Swaps in a minibinder against a nucleotidyl transferase domain protein

The binder covered a mostly helical face of the polymerase nucleotidyl transferase domain-containing protein from Gelria sp. Kuro-4, where a hydrophobic strip ran toward a cluster of arginines. All structures and outcomes here came from computation, with no assay behind them.

Target sequence: MDRCSPMIVIKLDAVARTLARKYSCPIYLVGSALNTDTPRDVDILAIMPDDEFAKRYGSVKEWVQQGETGDWGEARWRWSRECTRQTKQLWRVTDMKIDFQIQPESYANSYKAPKLLLAERRGRNHEL

Starting binder, 80 residues: PDYRREVVRYIKEEGDKMSFERLRDELEQLLDIYRFVKRSAGSSFFSGSGSEEDEEEDEEFLEELLEAIEALKEEIRRRR

The predicted pose of the binder on its target:
């Protein structure tokens, strides 16, 4: 794919705003796309608050442990299927090799990797 | 960043440097993206949970996307 042309940027913006609404969390660009204008893959993260993550995919502690051991329970498989389903849809819509993953906030904050904010949290009004 | 106005300008200024096949591919991709955004913004499953500000931003983005789509269509028409 060509370097980050305005055509690529508008596609990423469209994707990020849609994902931020769907998961009610901020969306980030990570990985090699931050360091080159010709990345092979575009890595996108939805960084979900731990309590919301837990409602959908089980406790963060269990999710991390299962990832480390390879012994996946139902909740982690559900998480994997959602990430895979969305990855395939994003690839289809954008014709870019997008790798999408939902991560709990505590896990995402536990490692030091550069992240570029693509879209703020959207959707539900969480402030009263 | 505010890239939307830049996209239309980019198409108008650089479109003659794109092959017909690339222009057609880009148009098809933007149409797919338009439908993707519109479906998400207008879905009844999500409409009760969206904010009024989010809906207005999505409508504004969709209009800007349509401007880019029209610019591609015009460039393609010039090639016929």
């Amino acid at each position: 794919m060509d370097r980050c042309s305005p055509m690529i940027v508008i596609k990423l913006d469209a994707v990020a705003r849609t994902l931020a609404r769907k998961y009610s969390c901020p969306i980030y660009l990570v990985g090699s796309a931050l360091n080159t204008d010709t990345p092979r893959d575009v890595d996108i993260l939805a960084i979900m608050p731990d309590d919301e993550f837990a409602k959908r995919y089980g406790s963060v502690k269990e999710w991390v442990q299962q990832g480390e051991t390879g012994d996946w329970g139902e909740a982690r498989w559900r998480w994997s299927r959602e990430c895979t389903r969305q990855t395939k849809q994003l690839w289809r819509v954008t014709d870019m090799k997008i790798d999408f993953q939902i991560q709990p906030e505590s896990y995402a904050n536990s490692y030091k990797a550069p992240k570029l904010l693509l879209a703020e949290r959207r959707g539900r009004n969480h402030e009263l | 960043p505010d890239y939307r106005r830049e996209v239309v300008r980019y198409i108008k200024e650089e479109g003659d440097k794109m092959s017909f096949e690339r222009l057609r591919d880009e148009l098809e991709q933007l149409l797919d993206i338009y439908r993707f955004v519109k479906r998400s913004a207008g879905s009844s499953f999500f409409s009760g949970s969206g904010s009024e500000e989010d809906e207005e931003e999505d409508e504004e983005f969709l209009e800007e996307l349509l401007e880019a789509i029209e610019a591609l269509k015009e460039e393609i028409r010039r090639r016929r």

Binder helix 1 lay over target P6, M7, V9 and I10. Helix 2 ran from target M7 and K11 toward T18 and V93, while helix 3 set F61 against target I10 and A14 and brought acidic side chains to target R21 and R122. Each mutant was made from, and compared with, the best design so far.

The I33D+V37L swaps sharply reduced predicted affinity. Binder I33 had rested against target K11 and V93, and binder V37 against target A14. No reliable docking remained. Burying a carboxylate was plausibly costly, though the larger leucine may also have crowded the interface.

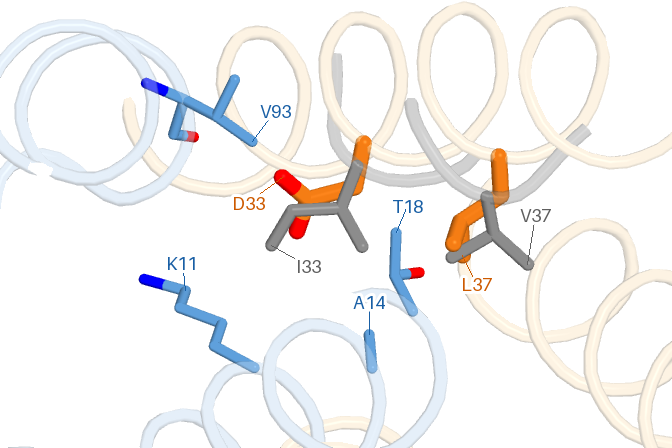
I33D+V37L overlaid on the earlier pose, with old side chains gray, new ones orange, and target K11, A14, T18 and V93 blue. Throughout, dashed lines are the polar contacts of just the one model drawn; the text goes by what most predictions agree on, which may be fewer bonds.

Next came E6H+L30S, and the predicted call was much weaker binding. Binder E6 had only grazed target P6, whereas binder L30 had lain against target M7 and K11. The mutant could not be placed confidently, perhaps because a small, polar serine left the methionine uncovered.

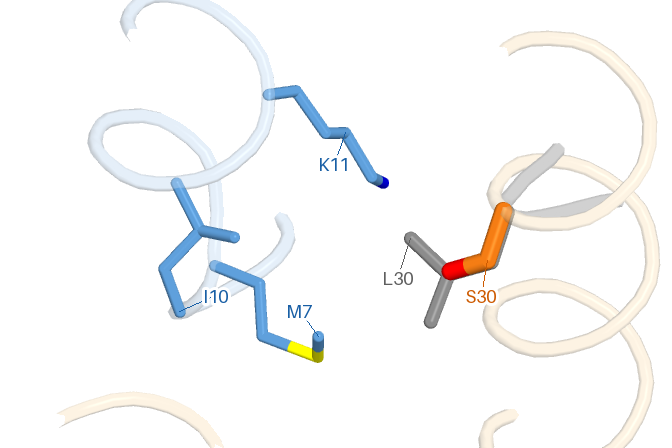
L30S beside target M7, I10 and K11.

With Y3M+I33E, the binder was expected to bind far less avidly. Binder Y3 had contacted target V9, and again no dependable pose emerged. A second acid in place of binder I33 suggested that this site needed hydrocarbon despite nearby target K11, although neither acid was tested alone.

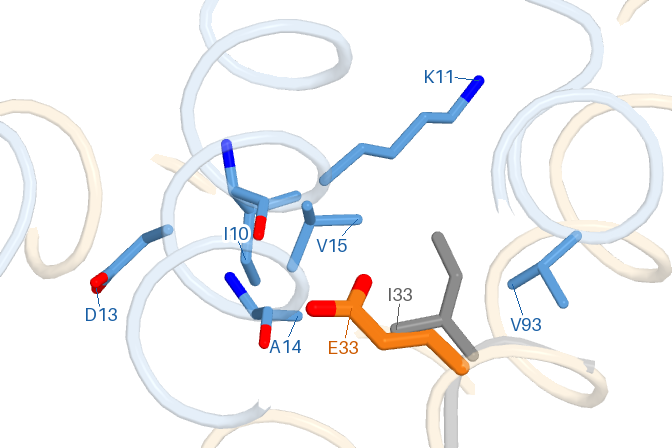
I33E overlaid on the earlier pose, near target K11, A14 and V93.

The change E13R+D32S tightened the modelled hold, and both swaps were carried forward. Binder position 13 made no lasting contact either way. Binder D32 had merely brushed target V93, but serine hydrogen-bonded to its backbone, and binder D54 gained a backbone hydrogen bond to target R21. A hydroxyl can donate a hydrogen bond where a carboxylate cannot, which may explain the gain.

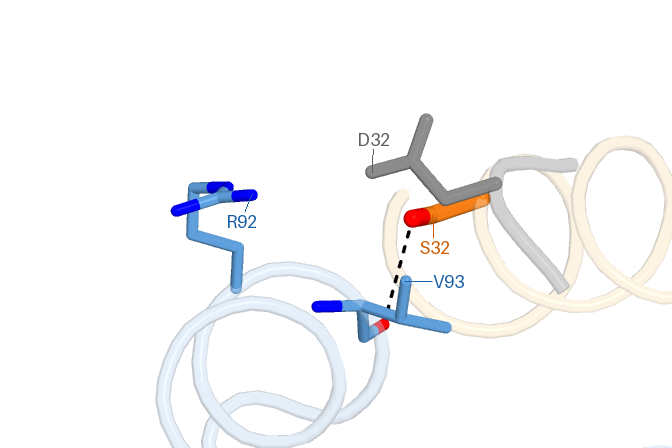
D32S beside target R92 and V93.

Against the target, Y3T+G50R was predicted to perform far worse than the best design so far. Binder Y3 had covered target V9, I10 and D13, while threonine scarcely reached V9. The new loop arginine sat near target R21, where repulsion was likely, and binder D54 and D58 lost bonds to target R122.

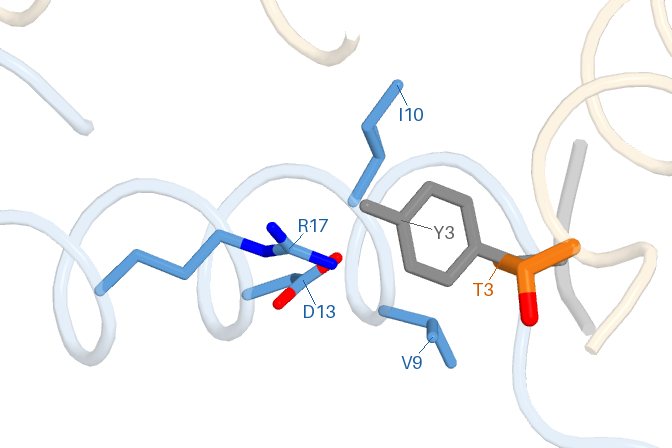
Y3T with target V9, I10, D13 and R17.

With Y10W+S44L, the computed association deteriorated greatly. The helix 1 tryptophan kept tyrosine's contacts with target P6 and M7 and added S5, while leucine, like serine, touched target R21. Binder D54 and D58 again lost bonds to target R122, so the bulkier ring may have disturbed the fit from a distance.

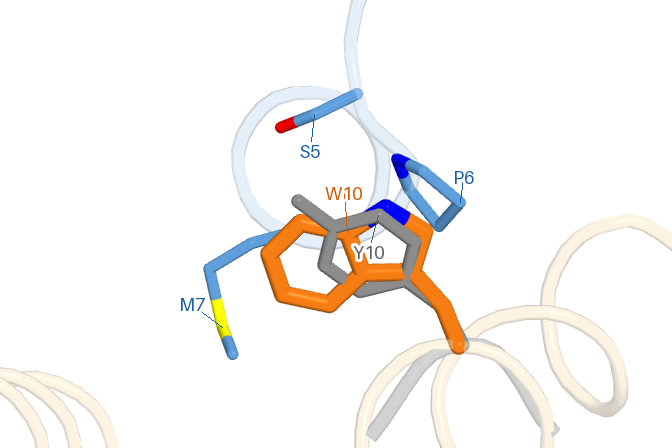
Y10W with target S5, P6 and M7.

The P1M+D54E swaps reduced predicted affinity. Neither residue at the binder's first position made steady contact. Binder D54 had bonded to target R21, R122 and G123; glutamate instead formed salt bridges with target R21 and R121, and binder D58 lost its bridge to target R122. Since charge was conserved, side-chain length may have mattered.

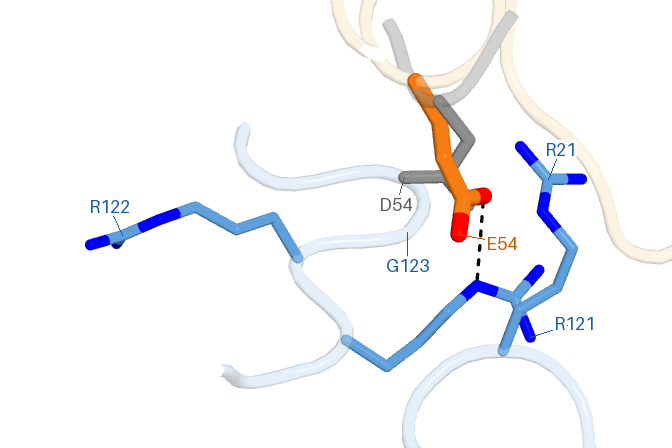
D54E among target R21, R121, R122 and G123.

For S40E+F61Y, the predicted call was much weaker binding. Binder position 40 stayed against target T18. The tyrosine hydrogen-bonded to target D13 and the A14 backbone but gave up phenylalanine's contact with target I10, and binder V37 came off target A14. The new polar bonds may not have repaid the lost hydrophobic packing.

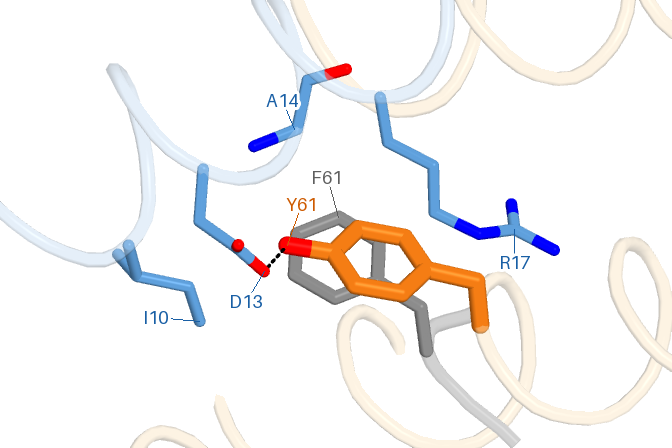
F61Y with target I10, D13, A14 and R17.

With E26Y+F36Y, the binder was expected to bind less avidly. Binder position 26 still touched target M7 but lost its salt bridge to target K11, while the ring at 36 traded target Q89 for V15. Binder Y10 and I11 also left target M7. Losing the charge pair was one plausible cost.

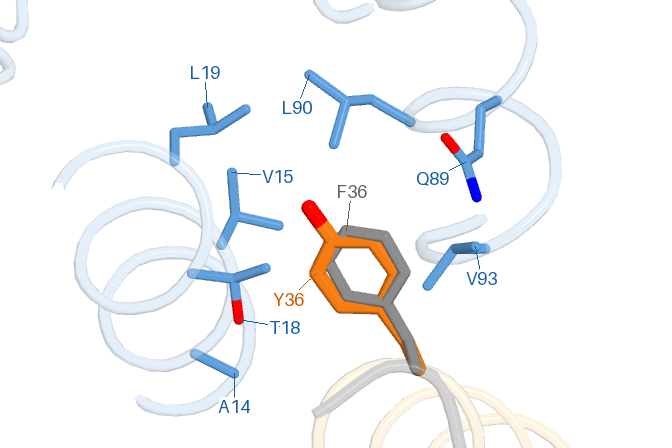
F36Y near target V15, T18, Q89, L90 and V93.

The change S32V+G48E made the modelled hold far looser. Valine touched target V93 but lacked the hydroxyl to bond with its backbone. The binder loop lost the backbone hydrogen bond from G48 to target R124, and binder F36 and D54 shed contacts too. Either swap could have been responsible.

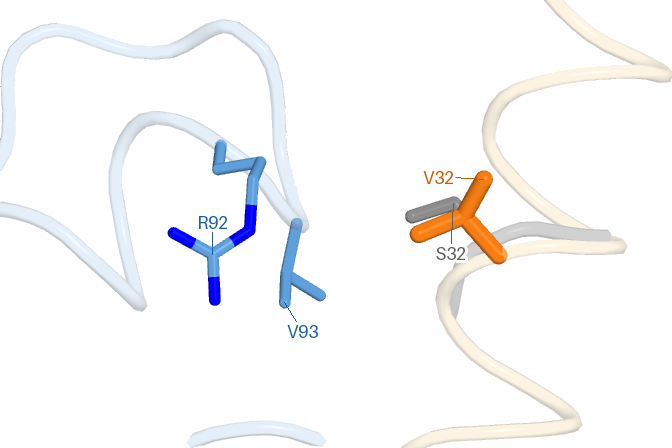
S32V beside target R92 and V93.

The L30I+G48Q mutant performed far worse in prediction than the best design so far. Isoleucine still met target M7, glutamine lost the bond to target R124, and binder D54 and D58 lost bonds to target R122. Branching close to the helix backbone, or a less flexible loop, might have altered the fit.

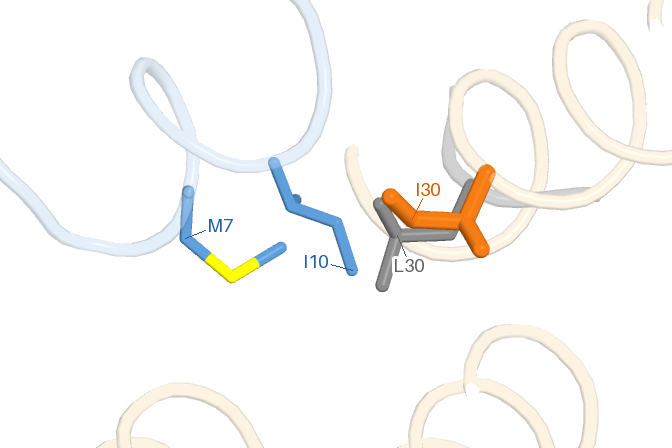
L30I beside target M7 and I10.

With E6F+D54Q, the computed association weakened greatly. The phenylalanine found no steady partner. Glutamine lay against target R21 and R122 without the salt bridge or hydrogen bonds of binder D54, suggesting that this basic patch preferred an acid.

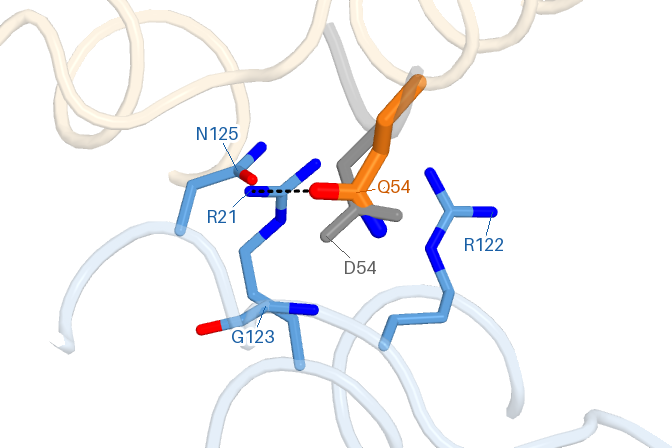
D54Q with target R21, R122, G123 and N125.

The V7I+S32D swaps lowered predicted affinity. Isoleucine added target M7 to valine's contacts with P6 and I10, but the restored aspartate lost the hydrogen bond to target V93. That again pointed toward serine at binder position 32, without isolating it.

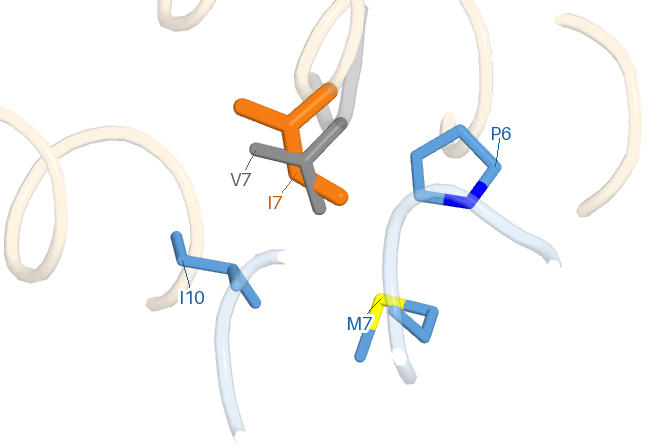
V7I with target P6, M7 and I10.

For F36W+G48K, the predicted call was essentially unchanged binding, and neither swap was kept. Tryptophan reached further, to target V15 and L19, and hydrogen-bonded to target Q89. Lysine lost the loop's bond to target R124, and binder V37 left target A14. Gains and losses may have cancelled, or both may have been minor.

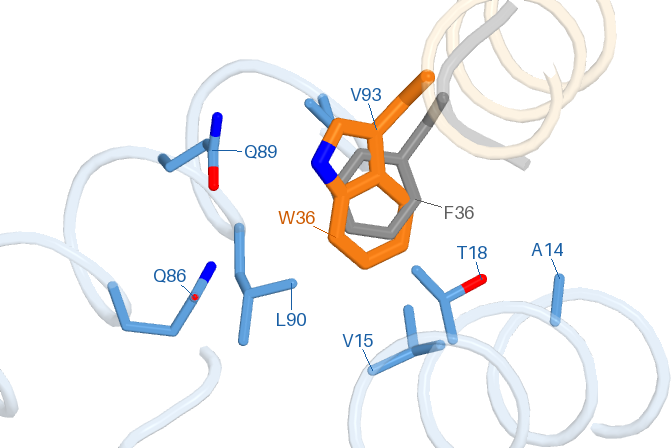
F36W near target V15, T18, Q89, L90 and V93.

With E6R+E26T, the binder was expected to bind less avidly. Arginine settled against target V9 and I10, while threonine lost the salt bridge to target K11 and hardly reached M7. The binder shifted, and several helix 1 contacts went. Both mutants lacking binder E26 thus lost ground, consistent with a useful charge pair.

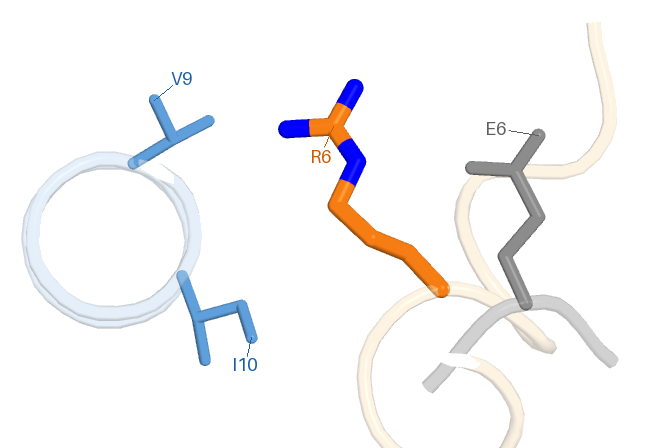
E6R near target V9 and I10, with the old binder overlaid on the new pose.

The change L30Q+E55R left the modelled hold far looser. No trustworthy pose remained. A polar amide replaced the leucine on target M7, and a positive charge replaced an acid at the fringe of target R21, so both swaps were plausibly unfavorable.

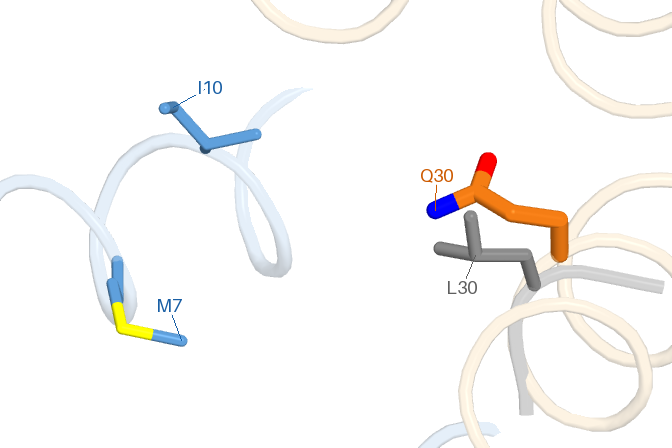
L30Q beside target M7 and I10.

Against the target, M18V+S44L was predicted to perform far better than the best design so far, and both swaps were kept. Binder loop position 18 had no steady contact before or after, and position 44 stayed on target R21. Helix 1 rearranged its contacts: binder Y3 left target V9 for A14, binder P1 met target D13, and binder V7 left target P6 and I10. Leucine can cover an arginine's aliphatic stem, but S44L had fared badly alongside Y10W, and the local contacts did not explain this gain.

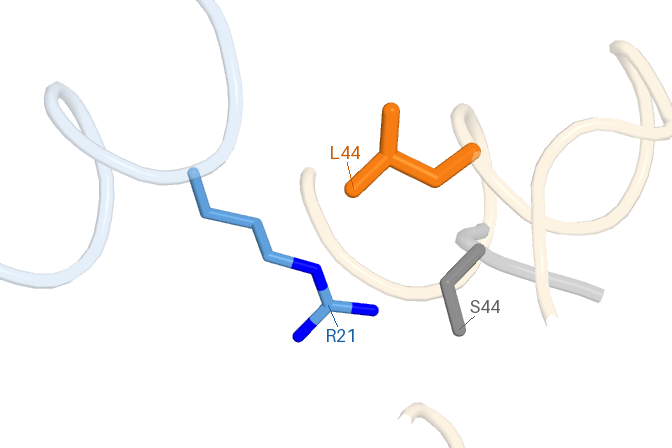
S44L beside target R21.

The overall best was therefore E13R+M18V+D32S+S44L, with a confidently modelled interface and far better predicted binding than the start.

Final sequence: PDYRREVVRYIKREGDKVSFERLRDELEQLLSIYRFVKRSAGSLFFSGSGSEEDEEEDEEFLEELLEAIEALKEEIRRRR

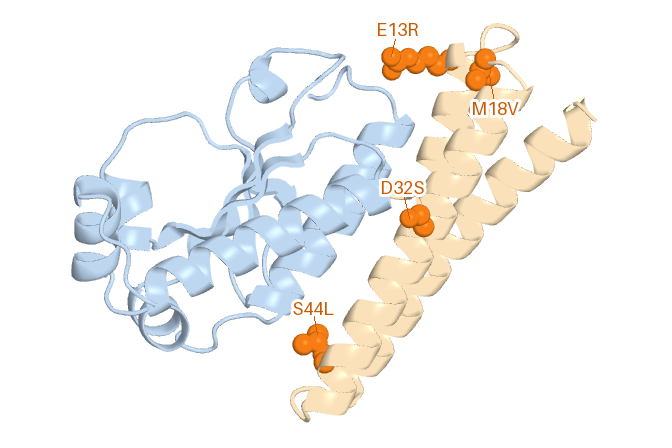
The final complex, with the target pale blue, the binder pale orange, and side chains that differ from the start as orange spheres.

Because swaps came in pairs, the preferences at single positions remained inferences. The predictions favored a hydrophobic center: binder L30 on target M7, binder I33 on target K11 and V93, and binder F61 on target A14 and R17. They also favored keeping the aromatic binder residues Y3, Y10 and F36, with tryptophan apparently tolerated at 36.

Around that center, they favored binder E26 paired with target K11, binder S32 bonded to the target V93 backbone, and binder aspartates 54 and 58 facing the arginines. In the final design those acids engaged target R21, and D54 also R121, so bonds to target R122 appeared dispensable. The predictions argued against polar residues at binder position 30, acids at 33, added positive charge near target R21, and assuming that a bigger side chain with more contacts would bind better.